The target is a CheW-like domain-containing protein from Sphingomonas.

Target sequence: MTVLTIIADGLDDAAIAAVLRDRQRRVAQAGDTAAHPTETLLAFDLGGIAHALPIGDVRAVAALPPVSRVPQTPGALLGLVAWRGAVVNLFAPAAALGREATAAGAMIVLRHDKPRIALAVDRLLGVVTAGVDPAPPTLTRLVDTGGGDRLTRIDPAQLIDHLLPKRLQEG

Starting minibinder sequence: SLEVETFANGNKVHFLFFDDGELVDVIEAEKEGDFSDKEVEEAEKEAKKYAEKYLEKRRKEKQ

A model of the two together, with the target as the first chain:
């Protein structure tokens, strides 16, 4: 997933052309930001606390659909949901992240397949930009989004590893 | 069909474009100073033009 940035100071054809040129340059340079690279995150509320995950790991967002509960599931699996003709495993990530679960209103469908995964979250908050930390990723990390706001960044690979028991991964 | 979700935050606005529910593009508009509602509408119109042309071009090239 790539993000197109438009400089919106008096939008006209020349401004649009400049934004398109800048997008092509950023793709070719593979994120060559000298001082402090940034990433784009999808922000959401989980247990009253702002969290985020990289936008490139998001396949879709939707209002939470009806959930078909599965019997005797361990861990965070809430059940199965239908999404555009596919069956997706819906997880409640709150417990894995040490948060209280509340009434989820939205789901985030991840780009992970085998199995297909969605996260039940309270609500979507928007999109933010944060600095990339060069240290090895952790399951969670506080990040600054500019303007003094902080939120909890989630590493998607480590979250998925926490959510999937070995039995599901063997299937 | 092309659908959009719009998130404004200060001097930035993000448009998430979905094709049949799948996120296919994210467009960030940035200006000096905060976006007014009118400026968000103008930026959305321009972002939609780009997204529609891009998706139309991709679909034709695959055929």
């Amino acid at each position: 997933m790539t993000v197109l940035t438009i400089i919106a100071d008096g939008l006209d054809d020349a401004a649009i052309a400049a934004v398109l040129r800048d997008r092509q340059r950023r793709v070719a340079q593979a994120g060559d930001t000298a001082a402090h690279p940034t990433e784009t995150l999808l922000a959401f509320d989980l247990g009253g606390i702002a969290h985020a995950l990289p936008i490139g790991d998001v396949r879709a967002v939707a209002a939470l659909p009806p959930v078909s509960r599965v019997p005797q599931t361990p861990g965070a699996l809430l059940g199965l949901v239908a999404w555009r003709g596919a069956v997706v495993n819906l997880f409640a990530p709150a417990a894995a992240l040490g948060r209280e679960a509340t009434a989820a209103g939205a789901m985030i469908v991840l780009r992970h397949d085998k199995p297909r995964i969605a996260l039940a979250v309270d609500r979507l908050l928007g999109v933010v930009t944060a600095g990339v930390d060069p240290a090895p990723p952790t399951l969670t990390r506080l990040v600054d989004t500019g303007g003094g706001d902080r939120l909890t960044r989630i590493d998607p690979a480590q979250l998925i590893d926490h959510l999937l028991p070995k039995r599901l991964q063997e299937g | 069909s092309l659908e959009v979700e719009t998130f404004a935050n200060g001097n930035k606005v993000h448009f998430l474009f979905f094709d049949d529910g799948e996120l296919v593009d994210v467009i960030e508009a940035e200006k000096e100073g905060d976006f007014s509602d009118k400026e968000v509408e103008e930026a959305e119109k321009e972002a939609k033009k780009y997204a529609e042309k891009y998706l139309e071009k991709r679909r034709k090239e695959k055929q």

All structures and binding outcomes here are computed predictions, unsupported by any affinity measurement.

## Step 1: Val26Asp

Val26Asp, in binder strand 3, is predicted to weaken binding relative to the starting design, which remains the reference. Val26 lies against target Val3 and forms backbone hydrogen bonding with target Leu4. The variant cannot be placed reliably, perhaps because aspartate is charged and a poor strand former.

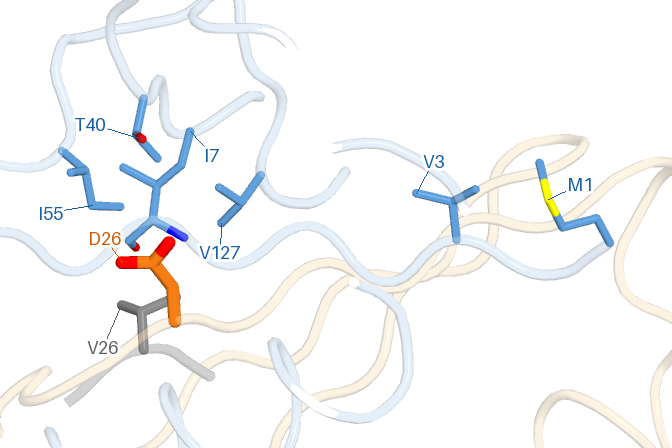
Val26Asp, with the old side chain gray, the new one orange and target residues, including Val3, Ile7 and Val127, blue. These views use one predicted model apiece and draw its polar contacts as dashes; the text goes by what most predictions agree on, which may be fewer bonds.

## Step 2: Glu28Ser

Glu28Ser, farther along strand 3, gives a poorer predicted binder and is dropped. Glu28 pairs with the backbone of target Leu4 and Ile6 and rests against Thr5. With serine, the binding mode is uncertain. Serine has the same backbone groups, so the side chain appears to matter too.

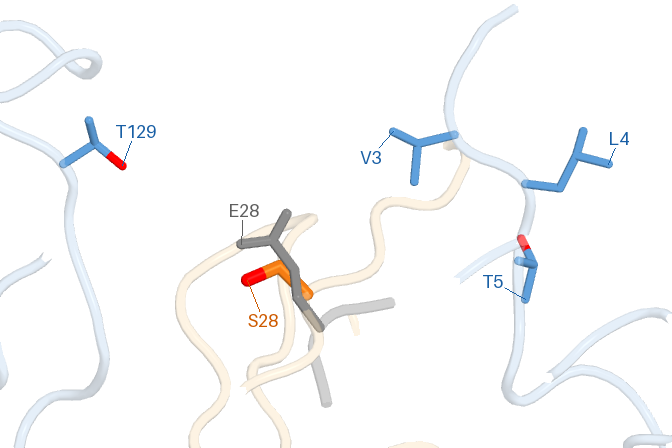
Glu28Ser beside target Val3, Leu4 and Thr5.

## Step 3: Phe18Ile

With Phe18Ile in strand 2, the design is expected to be a weaker binder, and the reference stands. The phenylalanine covers target Ala60 and Val61, whereas isoleucine yields no dependable complex. The smaller, branched side chain may not span this patch.

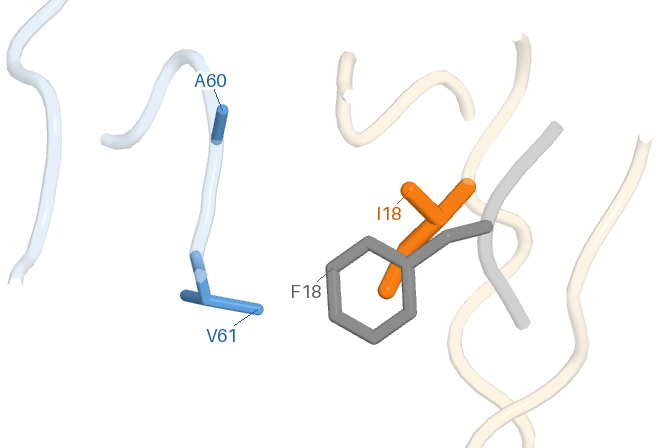
Phe18Ile with target Ala60 and Val61.

## Step 4: Glu28Asp

Glu28Asp is inferior by the score and is not kept. The charge is preserved, yet the model cannot dock the variant with confidence. Taken with serine, this suggests that short side chains fail to replace glutamate against target Thr5, or support the strand less well.

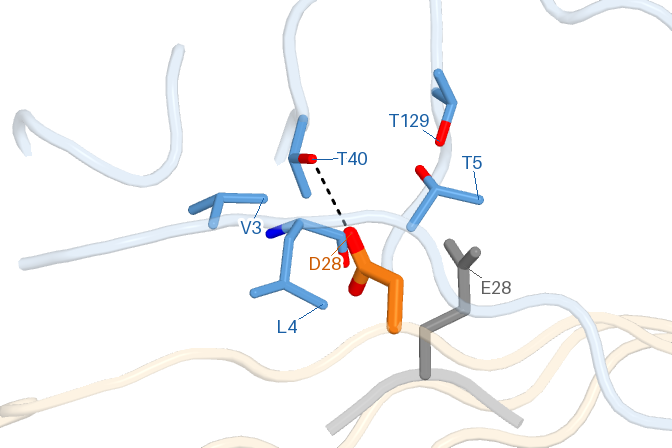
Glu28Asp near target Leu4, Thr5 and Thr129.

## Step 5: Val26Met

Val26Met is predicted to weaken binding, so valine stays. Although methionine is nonpolar, the contact with target Val3 gives way to an uncertain placement. Both replacements tried here lack valine's compact, β-branched shape, which may be what the paired strand needs.

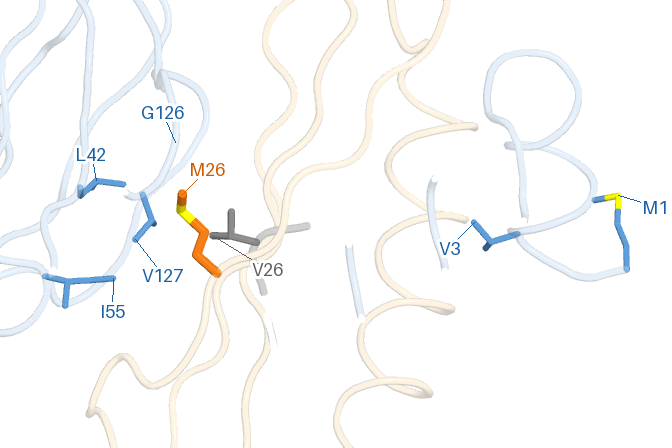
Val26Met among target Met1, Val3, Ile55 and Val127.

## Step 6: Tyr50Leu

Tyr50Leu, in the binder's helix, is predicted to strengthen binding, and this variant becomes the reference. Tyrosine sits against target Leu4 and Leu20, while leucine only grazes Leu4. Binder Glu46 also loses its contact with target Ile16. These losses do not explain the improvement.

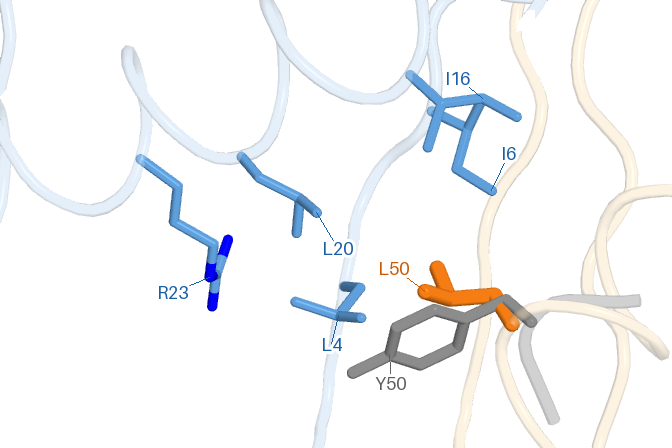
Tyr50Leu facing target Leu4, Ile6, Ile16 and Leu20.

## Step 7: Leu23Glu

Leu23Glu, in strand 3, makes a much poorer predicted binder and is discarded. Leu23 nestles among target Met1, Ile55 and Val58, while its backbone hydrogen-bonds to target Arg59 and Arg111. No credible arrangement emerges with glutamate. Burying a charge in this nonpolar patch is probably costly, despite the nearby arginines.

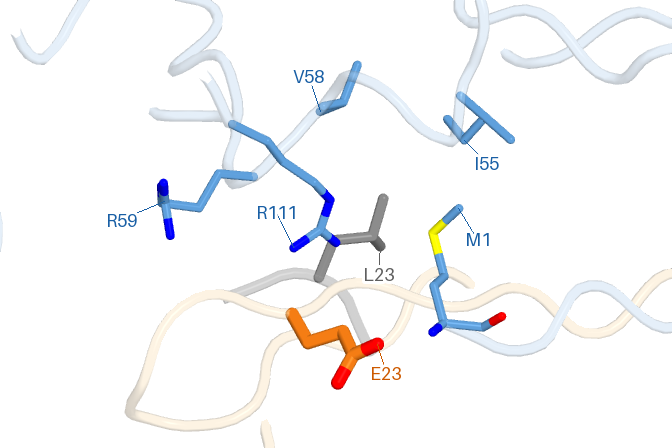
Leu23Glu overlaid on the earlier design's pose, with target Met1, Ile55 and Val58.

## Step 8: Leu23Tyr

The Leu23Tyr variant is expected to be a weaker binder, and leucine is retained. Tyrosine keeps the backbone bonds and the contact with target Ile55, but exchanges Met1 and Val58 for Asp9. The binder shifts, its Val26 pairing with target Ile7 instead of Thr2 and Leu4. The site seems to suit a moderately sized, wholly nonpolar side chain.

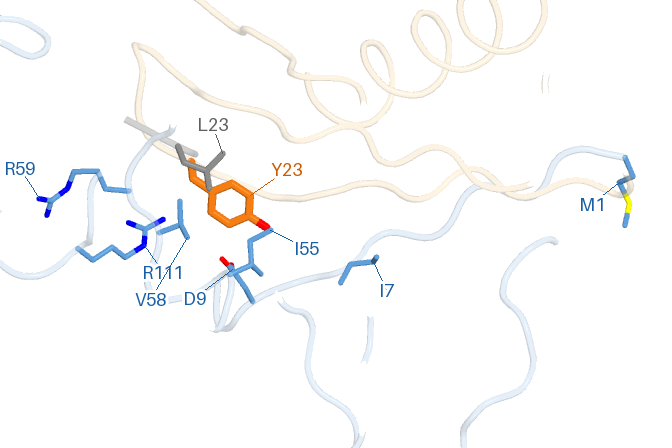
Leu23Tyr with target Asp9, Ile55, Val58 and Arg59.

## Step 9: His14Trp

By the score, His14Trp in strand 2 is inferior, leaving the reference unchanged. Histidine touches target Val127, and tryptophan extends this to Leu125 and Gly126. The binder moves, however: its Glu5 gains a salt bridge to target Arg84, but its Phe18 leaves target Ala60 and Val61, and its Glu22 no longer lies against target Arg59. Those losses may outweigh the gains.

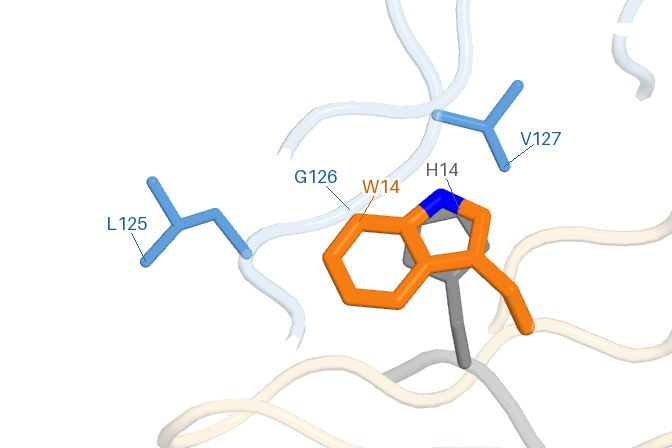
His14Trp alongside target Leu125, Gly126 and Val127.

## Step 10: Ala43Ile

The helix substitution Ala43Ile is predicted to weaken binding and is not carried forward. Neither side chain touches the target consistently, although binder Val26 loses its backbone bond to target Thr2. Direct contacts offer no explanation, but the added bulk might disturb the binder's own packing.

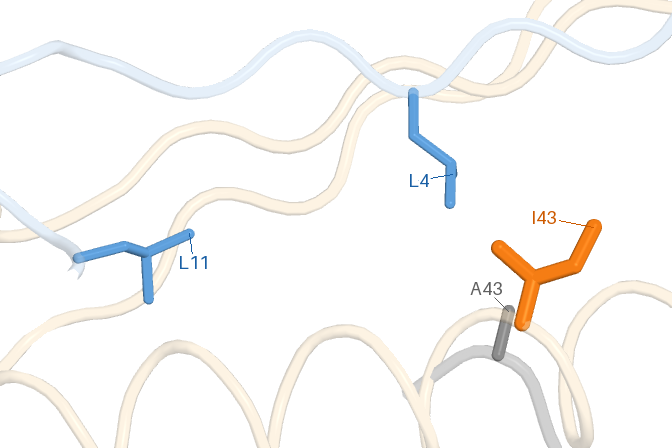
Ala43Ile, shown with target Leu4 and Leu11.

## Step 11: Glu28Tyr

Glu28Tyr is far inferior by the score, so glutamate remains. Where Glu28 runs along the target strand around Thr5, tyrosine leaves the complex poorly defined. Tyrosine generally suits strands, so strand preference alone cannot account for all three replacements. A long, flexible, polar side chain may fit best.

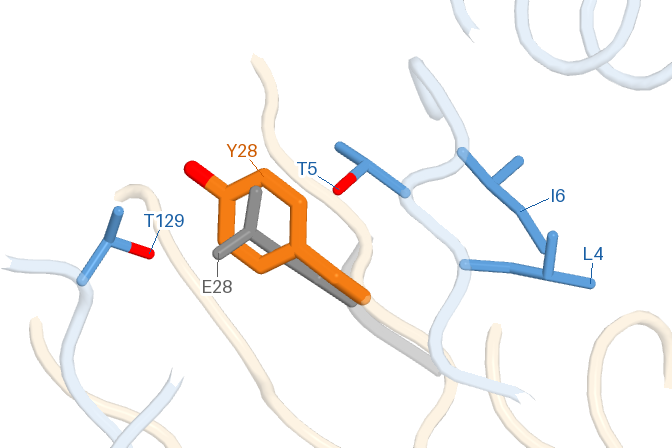
Glu28Tyr superposed on the earlier design's pose, beside target Leu4, Thr5 and Ile6.

## Step 12: Leu16Glu

Leu16Glu, in strand 2, is predicted to weaken binding greatly and is rejected. Leucine makes only glancing contact with target Leu42 and Val127 in the reference, yet the variant has no reliable docking. A charge may be poorly tolerated in these nonpolar surroundings, or may destabilize the binder's sheet.

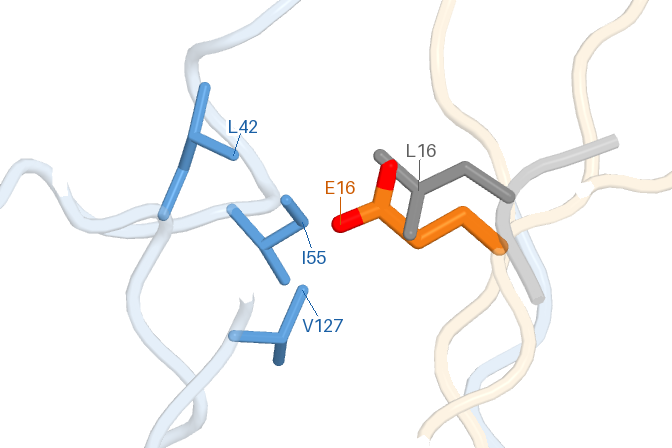
Leu16Glu placed on the earlier design's pose, near target Leu42, Ile55 and Val127.

## Step 13: Asp25Leu

Asp25Leu, in strand 3, produces a better predicted binder and joins Tyr50Leu in the reference. Aspartate hydrogen-bonds to target Thr2, whereas leucine lies against target Ile6 and Asp9. The binder repositions, its Val26 leaving target Thr2 and Val3 to pair with the backbone of Ile7 and Ala8. A nonpolar partner for Ile6 plausibly stabilizes this strand register. The shift alone is unlikely to explain the gain, since Leu23Tyr causes a similar one.

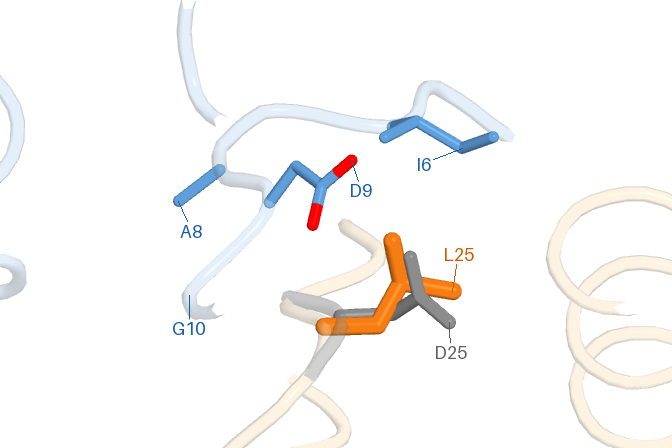
Asp25Leu with target Ile6, Ala8 and Asp9, the old binder overlaid on the new pose.

## Step 14: Tyr54Ala

With Tyr54Ala in the helix, the design is expected to be a much stronger binder and takes over as the reference. Tyrosine contacts target Ile6 and hydrogen-bonds to Asp9, while alanine scarcely reaches Ile6. The gains lie elsewhere: binder Leu23 meets target Leu11, and binder Val24 bonds to the Leu11 backbone and touches target Asp12. Removing the ring may let this target loop settle against strand 3.

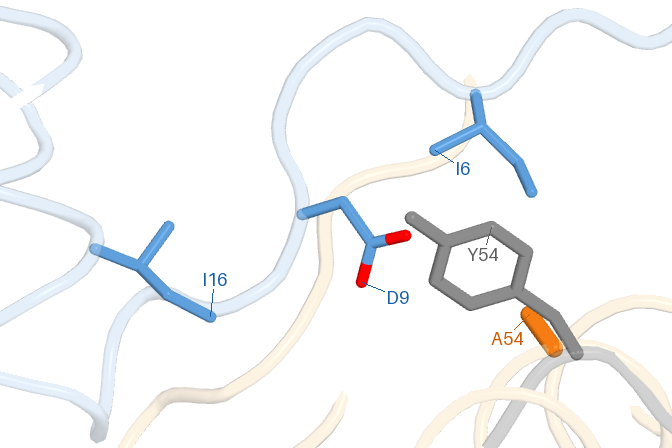
Tyr54Ala near target Ile6, Asp9 and Ile16.

## Step 15: Leu25Phe

A much poorer predicted binder results from Leu25Phe, and leucine stays. Phenylalanine keeps the contact with target Asp9 but loses Ile6. Binder Val24 gives up its links to target Leu11 and Asp12, and binder Arg58 parts from target Gly10. The ring is probably too bulky, so size appears to matter here as well as hydrophobicity.

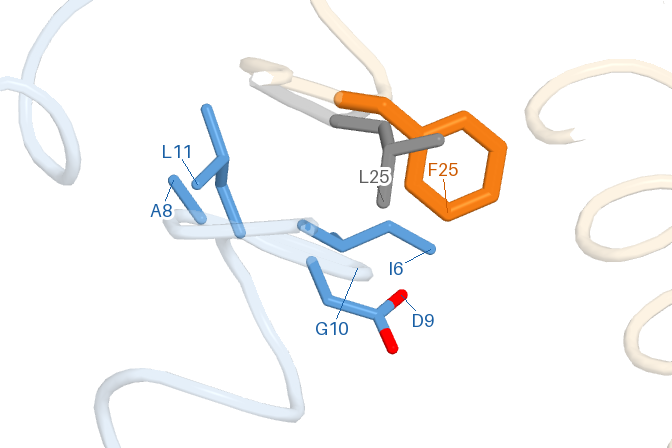
Leu25Phe beside target Ile6, Asp9, Gly10 and Leu11.

## Step 16: Ala47Phe

Ala47Phe, in the helix, is predicted to weaken binding sharply and is set aside. Alanine just brushes target Leu4, and phenylalanine engages it more fully. Meanwhile, binder Leu23, Val24 and Leu25 lose their packing with target Leu11, Asp12 and Ile6, respectively. The ring may act as a wedge that loosens the interface along strand 3.

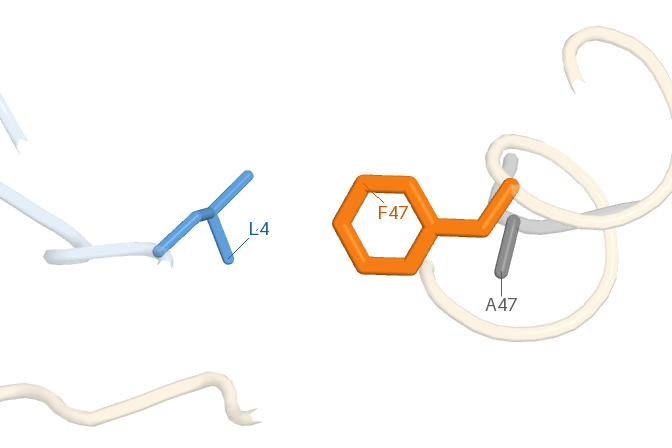
Ala47Phe with target Leu4, the old binder superposed on the new pose.

## Step 17: Glu22Asp

The strand 3 substitution Glu22Asp is far inferior by the score, and the reference holds. Glu22 lies along target Arg59 and forms salt bridges with it and Arg111. With aspartate, no trustworthy complex is obtained. The charge is the same but the side chain is one methylene shorter, suggesting that reach is decisive.

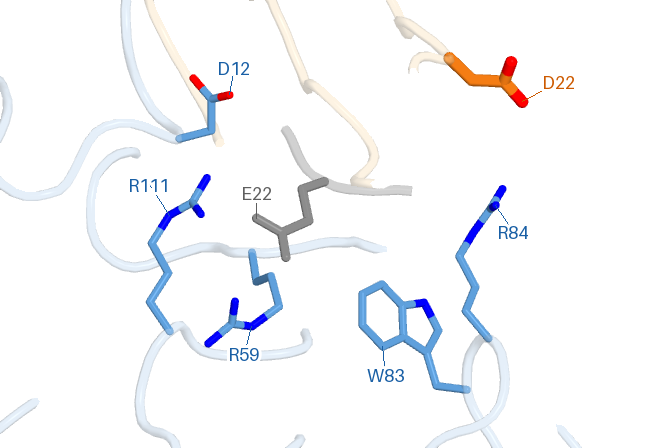
Glu22Asp overlaid on the earlier design's pose, with target Arg59, Arg84 and Arg111.

## Step 18: Ala47Trp

The Ala47Trp variant is expected to be a far weaker binder and is not adopted. Tryptophan extends beyond target Leu4 to Leu20 and Arg23, and the helix gains other contacts, including a salt bridge from binder Glu46 to target Arg23. However, binder Val24 loses its backbone bonds to target Gly10 and Leu11 and its contact with Asp12. As with phenylalanine, bulk here seems to add helix contacts at the expense of more valuable ones at the target loop.

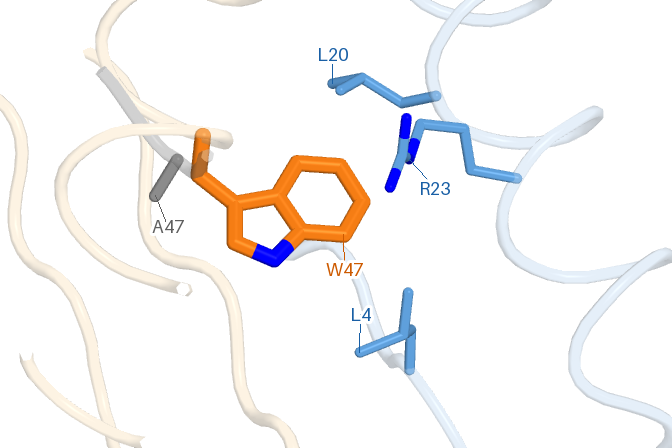
Ala47Trp with target Leu4, Leu20 and Arg23, the old binder placed on the new pose.

## The resulting design

The best design of the series carries Asp25Leu, Tyr50Leu and Tyr54Ala. It is a far better predicted binder than the starting design, and its interface is modelled with confidence.

Final sequence: SLEVETFANGNKVHFLFFDDGELVLVIEAEKEGDFSDKEVEEAEKEAKKLAEKALEKRRKEKQ

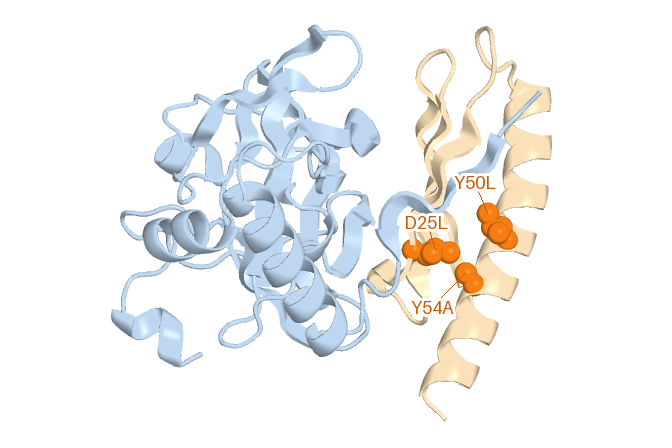
The whole final complex, with the target pale blue, the binder pale orange and side chains that differ from the start as orange spheres.

## What the predictions favor

The predictions favor a binder whose strand 3 pairs with the target's N-terminal strand and the loop after it, through the backbones of binder Val24, Val26, Glu28 and Glu30. Along this strand, they prefer leucine at 23 for target Leu11, Ile55 and Val58, leucine at 25 for target Ile6, and a compact valine at 26. Glutamate is preferred at 28, and also at 22, where it reaches target Arg59 and Arg111.

On strand 2, the favored residues are an aromatic Phe18 over target Ala60 and Val61, with a nonpolar Leu16 and the moderately sized His14 at target Val127. In the helix, the smaller option does better at each of 43, 47, 50 and 54. The final model also has salt bridges from binder Glu3 to target Arg84, binder Arg58 to target Asp9 and Asp12, and binder Lys62 to target Asp13, although no substitution tests them.

The predictions disfavor acidic residues at binder positions 16, 23 and 26, shorter side chains at 22 and 28, and large aromatic rings at 14, 23, 25, 28 and 47. They also count against added bulk that gains a local contact while drawing strand 3 away from the target loop at Gly10 to Asp12.